User: I have two sequences and want to know what makes one bind the other better.
Target: MDDCSTYSESVHHHYDWATTEPSMAIIGAIASLEEVTPADLSTTLDNTLYDYVDPEALDALVTADSRLVISFSIADYGVRITEDGLTIRYD
Starting binder, 88 residues: QYNRLRIELLPSSEEEEEEEEEEEEEEEEIAEAIARLVRKMIERNGGTFVLISNPKLAKIFSDFAREISLFRSSKNYRAILDVFLRKA

Predicted structure:
């Protein structure tokens, strides 16, 4: 099977930031890409995720103004947060 | 390897003339959250690039960052705080 889109774009994940913390959504999305549980991710990328990103600050930023578009990197992943959800791609 | 933090503010509805309400508390809260993110990136990576596309927010962040001495090590940090001054 050869249709697995080979460019580095991952699926856009739709979230309601009123009910889901962005920091938790990022962990879940990266864990899915790594094919591990979120608990295993913290072992694999432990402190790297939270060392790169203060989860409370990220969550506060996203909820402060929904029109912000926030982009940064965690390890080799590019992360983009919009009011509609989350995009993660592998660079 | 330095991280890049990019903050864009999508345009609000063009119908708003200048509903200048005192939203300064919200802007300071945003600037403070950005500063916390930047501090973590500096601690982890020794520095980060910060691009803020909204000129008003960039200035508020710049003033706050200076006030709290966010960029303490001149060798290991980058801040692109003049983005609002560029006509890129």
């Amino acid at each position: 099977m050869d249709d697995c889109s080979t460019y580095s774009e991952s699926v856009h994940h739709h979230y309601d930031w009123a009910t889901t913390e962005p920091s938790m959504a990022i962990i879940g999305a990266i864990a899915s890409l790594e094919e591990v549980t979120p608990a295993d991710l913290s072992t694999t990328l432990d402190n790297t995720l939270y060392d790169y990103v203060d989860p409370e600050a990220l969550d506060a930023l996203v909820t402060a103004d929904s029109r912000l578009v926030i982009s940064f990197s965690i390890a080799d992943y590019g992360v983009r947060i919009t009011e509609d959800g989350l995009t993660i791609r592998y660079d | 390897q330095y991280n890049r933090l990019r903050i864009e503010l999508l345009p609000s509805s063009e119908e708003e003339e200048e509903e200048e309400e005192e939203e300064e508390e919200e802007e300071e809260e945003i600037a403070e959250a950005i500063a916390r993110l930047v501090r973590k990136m500096i601690e982890r990576n020794g520095g980060t690039f910060v691009l803020i596309s909204n000129p008003k927010l960039a200035k508020i962040f710049s003033d706050f960052a200076r006030e709290i001495s966010l960029f303490r090590s001149s060798k290991n940090y980058r801040a692109i705080l003049d983005v609002f001054l560029r006509k890129a």
What is the target?

Model: It is a halobacterial output domain-containing protein from Natrialbaceae, a family of salt-loving archaea, and the sequence may be only one domain of it. Every structure here, and every gain, loss or tie, is a computational estimate, not a measurement. Whether any of these designs really binds is unknown.

User: Where does the binder sit?

Model: It sits on a strand and the helices beside it. The target strand Leu68 to Ser73 pairs with the binder's first strand, where Arg6, Glu8 and Leu10 make backbone hydrogen bonds to Ser71, Val69 and Arg67. Binder helix 1 lies over the target's Ala57, Leu58, Leu61 and Ala64, a greasy patch. Around it are charges: Asp51, Asp54, Glu56 and Asp65 are acidic, and Arg67 is basic.

User: Trial 1 makes one substitution in helix 1, Lys40→Arg. What is its impact on binding strength?

Model: Predicted binding strength increases, so Arg40 joins the parent sequence. Lys40 packs against the target's Asp51, Tyr52 and Val53. Arg40 keeps those contacts and adds Asp54, with a salt bridge to it and a side-chain hydrogen bond to the backbone of Tyr50. Arginine's larger charged group, able to form several hydrogen bonds, probably suits this acidic edge better.

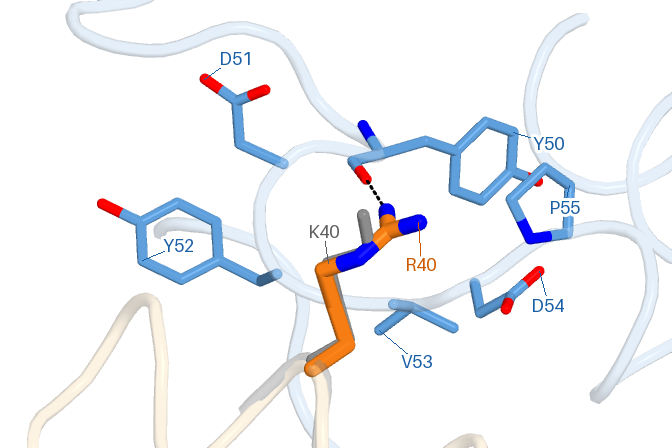
Lys40→Arg in close-up, with the old side chain gray, the new one orange and target residues including Tyr50, Asp51 and Asp54 blue. Throughout, dashed lines are the polar contacts of just the one model drawn; a bond that most other predictions lack is treated as absent in the text.

User: Trial 2 combines Glu8→Phe in strand 1, Leu10→Asp in the loop after it, and Ile30→Trp and Leu37→His in helix 1. Should I prioritize this set?

Model: No, deprioritize it; predicted binding falls sharply, and the parent sequence stays. The model finds no reliable pose, so the new contacts can't be read. In the parent, Leu10 packs on Arg67 and Val69, Ile30 on Leu61, Ala64 and Leu68, and Leu37 on Ala57 and Leu58. Putting polar or charged groups at two of these greasy positions is a plausible cause, but the four changes aren't separated.

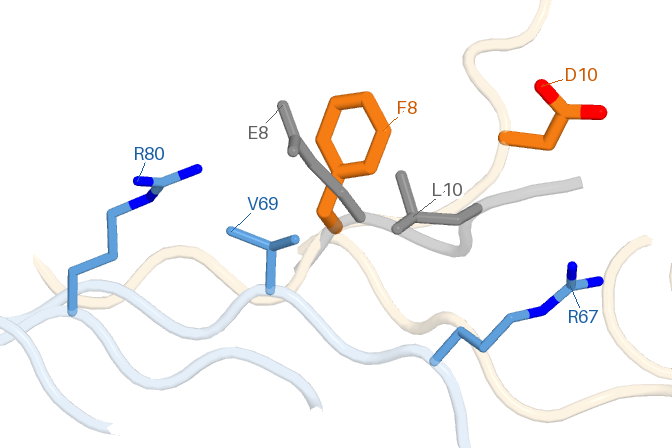
Glu8→Phe and Leu10→Asp in close-up, with target residues Arg67, Val69 and Arg80.

User: Trial 3 pairs Ser12→Lys, in the loop after strand 1, with Ala33→Leu in helix 1. What consequence does that have for binding?

Model: Binding is predicted to become stronger, and both substitutions are carried forward. Leu33 reaches Ala60 as well as Leu61, where Ala33 touches only Leu61; a larger greasy side chain likely fills this patch better. Lys12 packs on the target's Arg67, which Ser12 hardly contacts, but the two positive charges should repel. The trial can't say how much each substitution contributes.

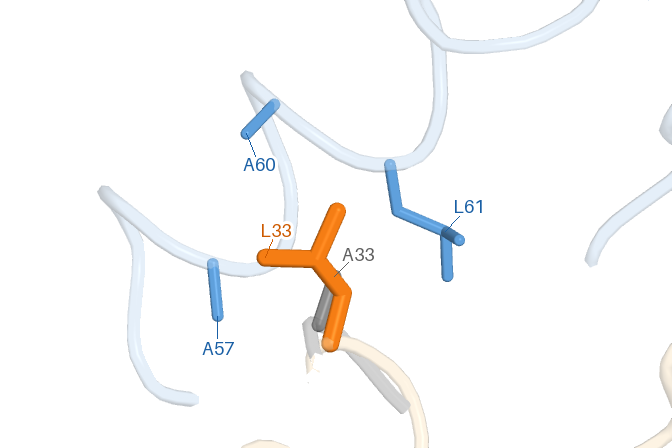
Ala33→Leu in close-up, with target residues Ala57, Ala60 and Leu61.

User: Trial 4 tests Asn3→Pro, in the loop before strand 1, with Glu29→Arg in helix 1. What is the impact on binding strength?

Model: Predicted binding strength is essentially unaffected, so neither is adopted. Asn3 packs on Ser73 and its side chain hydrogen-bonds to that residue's backbone; Pro3 has no steady contact. Arg29 only grazes Ala64, where Glu29 touches nothing. The lost hydrogen bond is apparently worth little, or something offsets it.

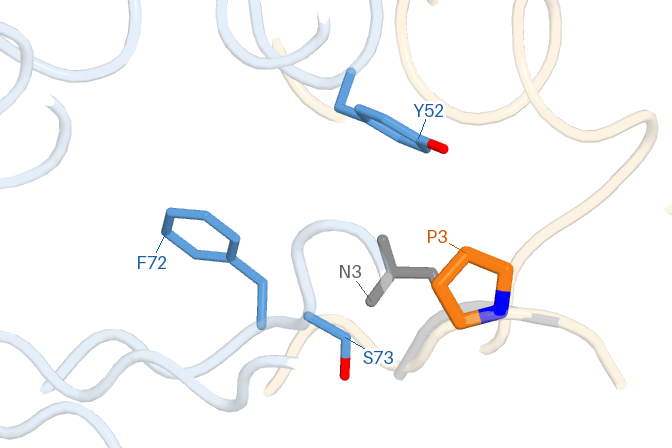
Asn3→Pro in close-up, with target residues Tyr52, Phe72 and Ser73.

User: Trial 5 tests Lys12→Glu with Arg40→Met. Should I prioritize the pair?

Model: No, deprioritize it; predicted binding drops by a large margin. Glu12 actually gains a salt bridge with the target's Arg67. Met40 still packs on Val53 and Asp54 but loses Arg40's hydrogen bonds to the backbone of Tyr50 and Val53. Met40's lack of polar groups may be the cost, though the pair isn't separated.

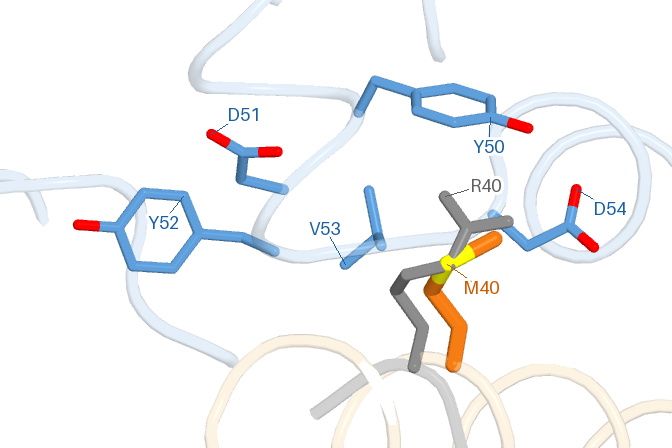
Arg40→Met in close-up, with target residues Tyr50 to Asp54.

User: Trial 6 keeps Lys12 and tries Leu10→Asn with Arg40→Trp. What consequence does it have for binding?

Model: Binding is predicted to become much weaker, and the parent sequence stands. Trp40 packs on Tyr50, Val53 and Asp54 and keeps a hydrogen bond to the backbone of Tyr50. Asn10 keeps its backbone pairing with Arg67 and adds a hydrogen bond to Glu83, but loses the packing on Arg67 and Val69. Leu9 and Lys12 also lose their packing on Arg67. Swapping a greasy side chain for a polar one at position 10 may loosen this corner, though Trp40 could share the blame.

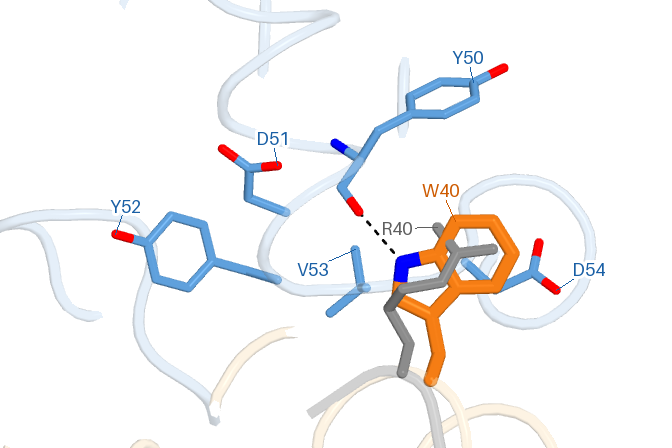
Arg40→Trp in close-up, with target residues Tyr50 to Asp54.

User: Trial 7 has four substitutions: Asn3→His, Glu8→Tyr in strand 1, and Leu33→Phe and Arg44→Lys in helix 1. What is their impact on binding strength?

Model: Predicted binding strength decreases greatly. No dependable pose emerges, so only the parent's contacts are known: Asn3 with Ser73, Glu8 pairing with Val69, Leu33 on Ala60 and Leu61, and Arg44 in a salt bridge with Asp51. These don't show which change does the harm.

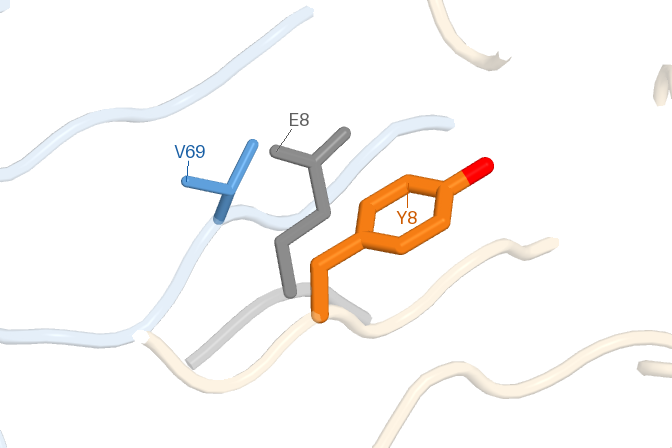
Glu8→Tyr in close-up, with target residue Val69.

User: Trial 8 combines Glu8→Asp and Leu9→Tyr in strand 1, Pro11→Ile in the loop, and Leu37→Gly in helix 1. Should I prioritize it?

Model: No, deprioritize it; predicted binding falls far below the parent's. Again the model can't place the binder with confidence. Leu37 normally packs on Asp54, Ala57 and Leu58, and Leu9 on Arg67 and Leu68, while Pro11 makes little contact. Glycine has no side chain to cover the greasy patch and tends to loosen helices, so Leu37→Gly is a reasonable suspect, but not an isolated one.

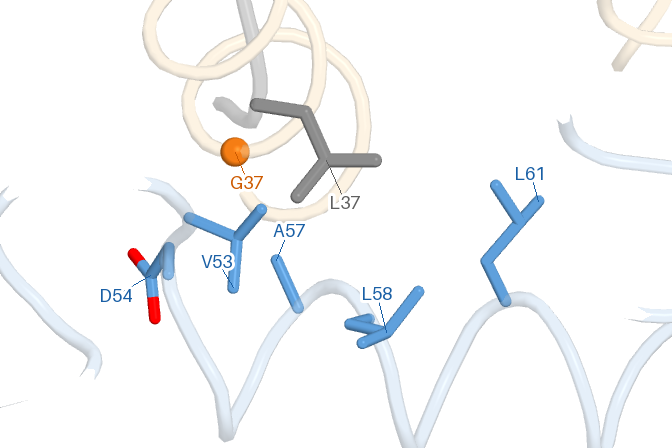
Leu37→Gly in close-up, with target residues Val53, Asp54, Ala57, Leu58 and Leu61.

User: Trial 9 returns to Asn3→Pro and Glu29→Arg, adding Arg4→Val in strand 1 and Glu26→Lys in helix 1. What consequence does this have for binding?

Model: Binding is predicted to become stronger, and all four join the parent sequence. Glu26 sits near the target's Asp65, like charge facing like. Lys26 packs on Asp65 and forms a salt bridge with it, and the binder's Glu23 gains one with Arg67. Val4, like Arg4, makes only slight contact. Since Pro3 and Arg29 are neutral together in trial 4, the gain probably depends on Lys26, Val4 or both. Reversing the charge opposite Asp65 is the likeliest reason.

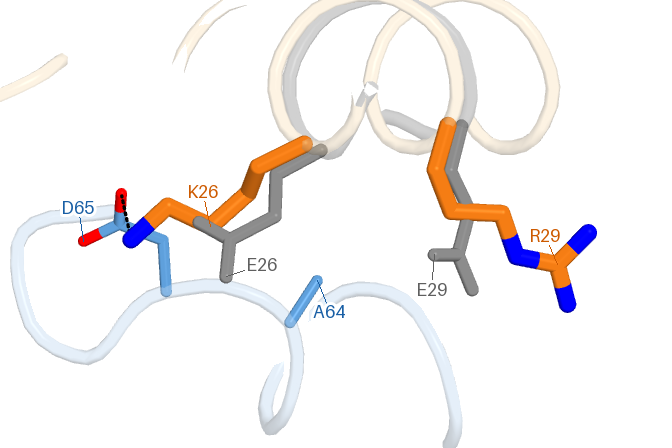
Glu26→Lys and Glu29→Arg in close-up, with target residues Ala64 and Asp65.

User: Trial 10 tests Leu5→Asn, Arg6→His and Ile7→Trp in strand 1, with Arg40→Asn in helix 1. What is the impact on binding strength?

Model: Predicted binding strength decreases severely, with no pose worth trusting. In the parent, Leu5 packs on Phe72, Ile7 on Ile70, and Arg6 pairs through its backbone with Ser71. Three changes in the pairing strand plus the loss of Arg40's charge offer several possible causes, and nothing here separates them.

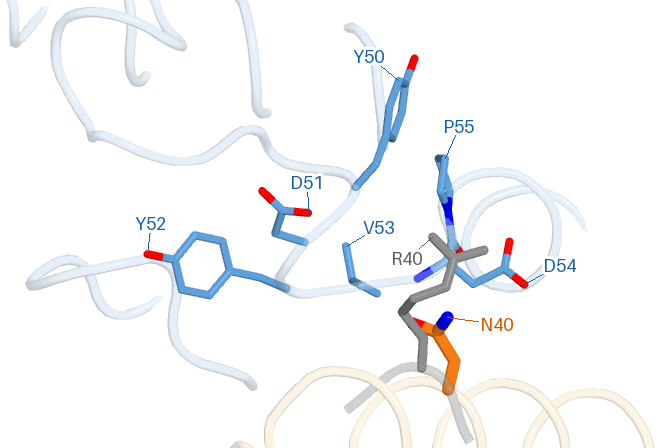
Arg40→Asn in close-up, with target residues Tyr50 to Pro55.

User: Trial 11 makes a single substitution, Ile52→Thr in strand 2, away from the target. Should I prioritize it?

Model: No, deprioritize it; predicted binding falls. Neither side chain steadily touches the target, so direct contact doesn't explain the result. Elsewhere, though, Ile7, Glu8 and Met41 lose their packing on Ile70, Val69 and Phe72. Threonine is more polar than isoleucine, so it may support the binder's own fold less well.

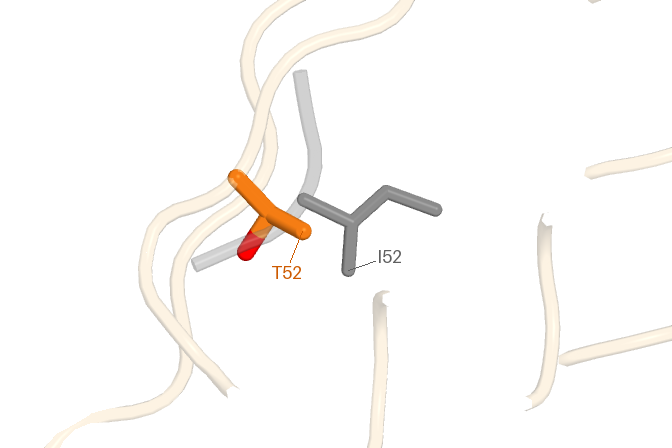
Ile52→Thr in close-up, with no target residue near enough to be drawn.

User: Trial 12 combines Ile7→Arg in strand 1 with Glu23→Gln, Leu33→Glu and Arg40→Lys in helix 1. What consequence does it have for binding?

Model: Binding is predicted to become much weaker, and the binder settles in a different pose. Arg7, Gln23 and Glu33 have no steady target contact, so packing on Ile70, Ala57, Ala60 and Leu61 is lost, as is the Glu23 salt bridge with Arg67. Lys40 does form one with Asp54. Charged side chains at two greasy positions probably fit poorly, but the substitutions act together.

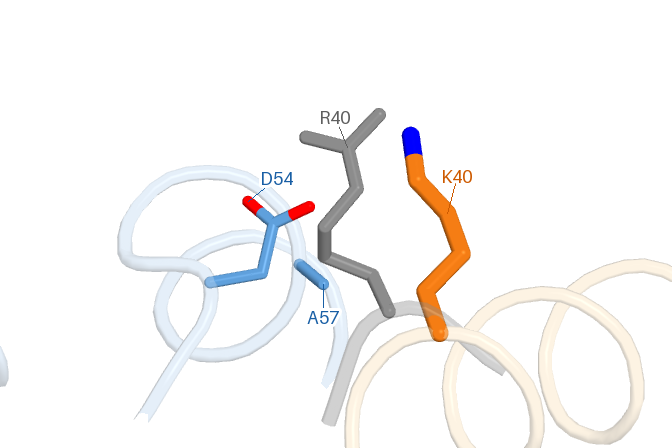
Arg40→Lys in close-up, with the old binder laid onto the new pose and target residues Asp54 and Ala57.

User: Trial 13 tests Leu9→Ile in strand 1 with Leu57→His in helix 2. What is the impact on binding strength?

Model: Predicted binding strength is about unchanged, so the parent sequence is kept. Ile9 packs on Arg67 and Leu68 just as Leu9 does, as expected for two greasy side chains of equal size. Position 57 has no steady target contact with either residue.

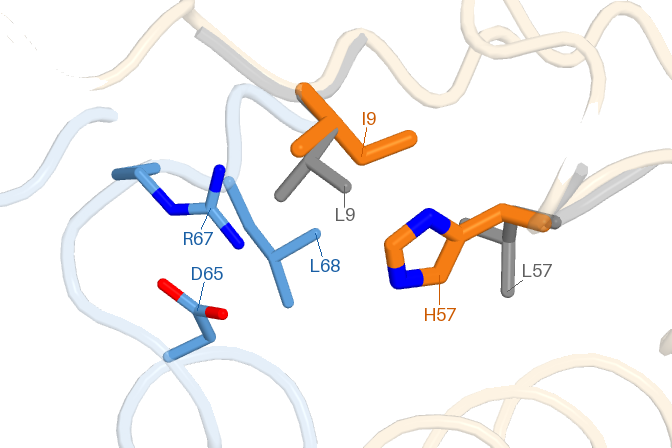
Leu9→Ile and Leu57→His in close-up, with target residues Asp65, Arg67 and Leu68.

User: Trial 14 combines Leu5→Tyr in strand 1, Pro11→Gln in the loop, and Ile30→Val and Met41→Leu in helix 1. Should I prioritize it?

Model: No, deprioritize it; predicted binding falls heavily, despite some added contacts. Tyr5 packs on Tyr52, Ile70 and Phe72 and hydrogen-bonds to the backbone of Tyr52. Against that, the smaller Val30 loses Ala64, Leu41 shifts from Phe72 to Tyr52, and Lys26 loses its salt bridge with Asp65. The bulkier Tyr5 may disturb the fit, but the contacts don't settle the cause.

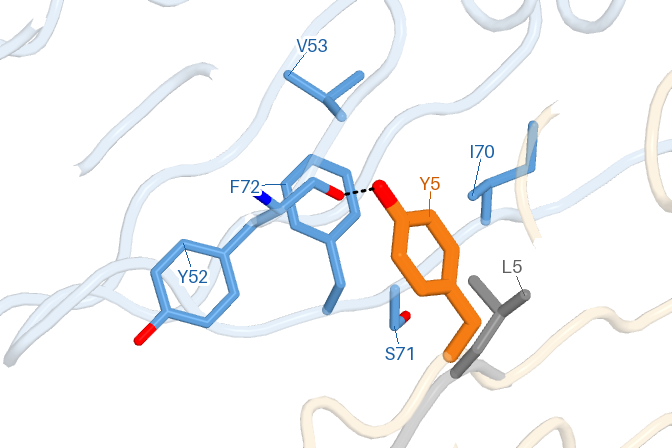
Leu5→Tyr in close-up, with target residues Tyr52, Val53 and Ile70 to Phe72.

User: Trial 15 makes one substitution in helix 1, Leu33→Trp. What consequence does it have for binding?

Model: None of note; predicted binding is about the same, and Leu33 stays. Both side chains pack on Ala57, Ala60 and Leu61. Arg36 also packs on Asp54 and Glu56 in this model. Both residues are greasy, and the extra size seems to bring no further benefit.

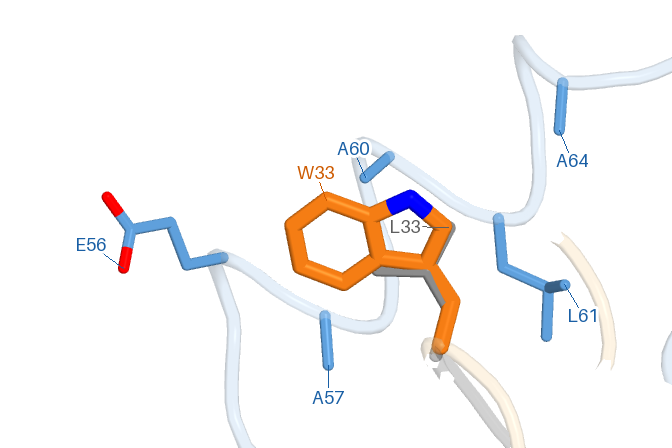
Leu33→Trp in close-up, with target residues Glu56, Ala57, Ala60, Leu61 and Ala64.

User: Trial 16 tests Pro11→Ala with Lys26→Tyr. What is the impact on binding strength?

Model: Predicted binding strength decreases. Tyr26 packs on Ala64 and Asp65 and hydrogen-bonds to Asp65, but has no positive charge to replace Lys26's salt bridge. That loss is a likely reason. Ala11, like Pro11, barely meets Arg67, though its part isn't isolated.

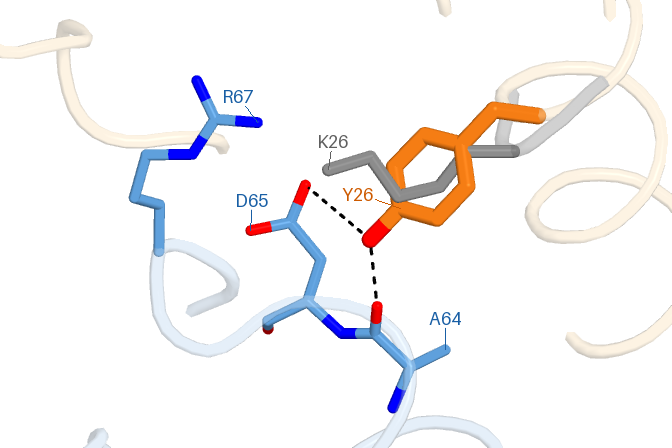
Lys26→Tyr in close-up, with target residues Ala64, Asp65 and Arg67.

User: Trial 17 combines Pro11→Ala with Arg36→Lys, Leu37→Pro and Arg40→Tyr in helix 1. Should I prioritize it?

Model: No particular reason; predicted binding is about unchanged. Lys36 loses Arg36's salt bridges with Asp54 and Glu56, and Pro37 keeps only Ala57. Tyr40 still hydrogen-bonds to the backbone of Tyr50 and packs on Tyr50, Val53 and Asp54. Arg44 gains a salt bridge with Asp51 and a hydrogen bond to the backbone of Tyr50, which may offset the losses.

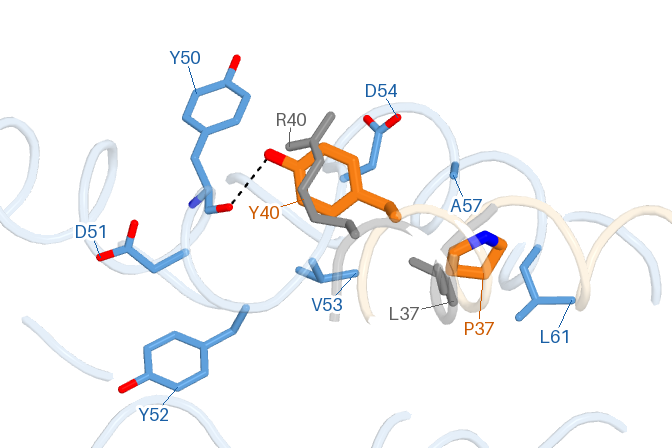
Leu37→Pro and Arg40→Tyr in close-up, with target residues including Tyr50, Asp54, Ala57 and Leu61.

User: Which sequence comes out best overall?

Model: The parent sequence set in trial 9, predicted to bind far better than the start. It carries Asn3→Pro, Arg4→Val, Ser12→Lys, Glu26→Lys, Glu29→Arg, Ala33→Leu and Lys40→Arg.
Best design: QYPVLRIELLPKSEEEEEEEEEEEEKEERIAELIARLVRRMIERNGGTFVLISNPKLAKIFSDFAREISLFRSSKNYRAILDVFLRKA

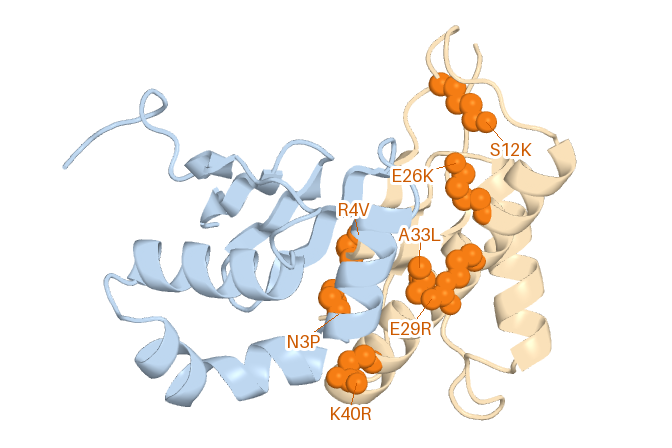
The whole final complex, with the target pale blue, the binder pale orange and the side chains that differ from the start shown as orange spheres.

User: So what does this target want from a binder?

Model: The predictions favor a strand that pairs with Leu68 to Ser73 and a helix that is greasy in the middle and positive where it meets acids. In the strand, keep greasy side chains at 5, 7 and 9; Leu and Ile look interchangeable at 9. Every set that alters 5, 7 or 8 falls far, though none isolates one position. Leu10 also looks worth keeping, with the same caution.

In the helix, positions 30, 33 and 37 face the greasy patch. Leu or Trp serves at 33, while Glu there appears only in a failing set. Position 37 is less clear: Gly and His appear in failing sets, yet Pro is tolerated in one combination.

Position 26, opposite Asp65, favors Lys over Glu and probably over Tyr. At 40, Arg beats Lys when tested alone, and Tyr is tolerated in company; Met, Trp and Asn appear only in sets that fall far. Lys12 arrives with a gain its contacts don't fully explain.

Avoid judging by contact gains alone: Glu12 and Tyr5 both add contacts in sets that fall far. Arg44's salt bridge with Asp51 comes and goes without tracking the outcome. And protect residues that never touch the target, since Ile52→Thr alone is predicted to weaken binding.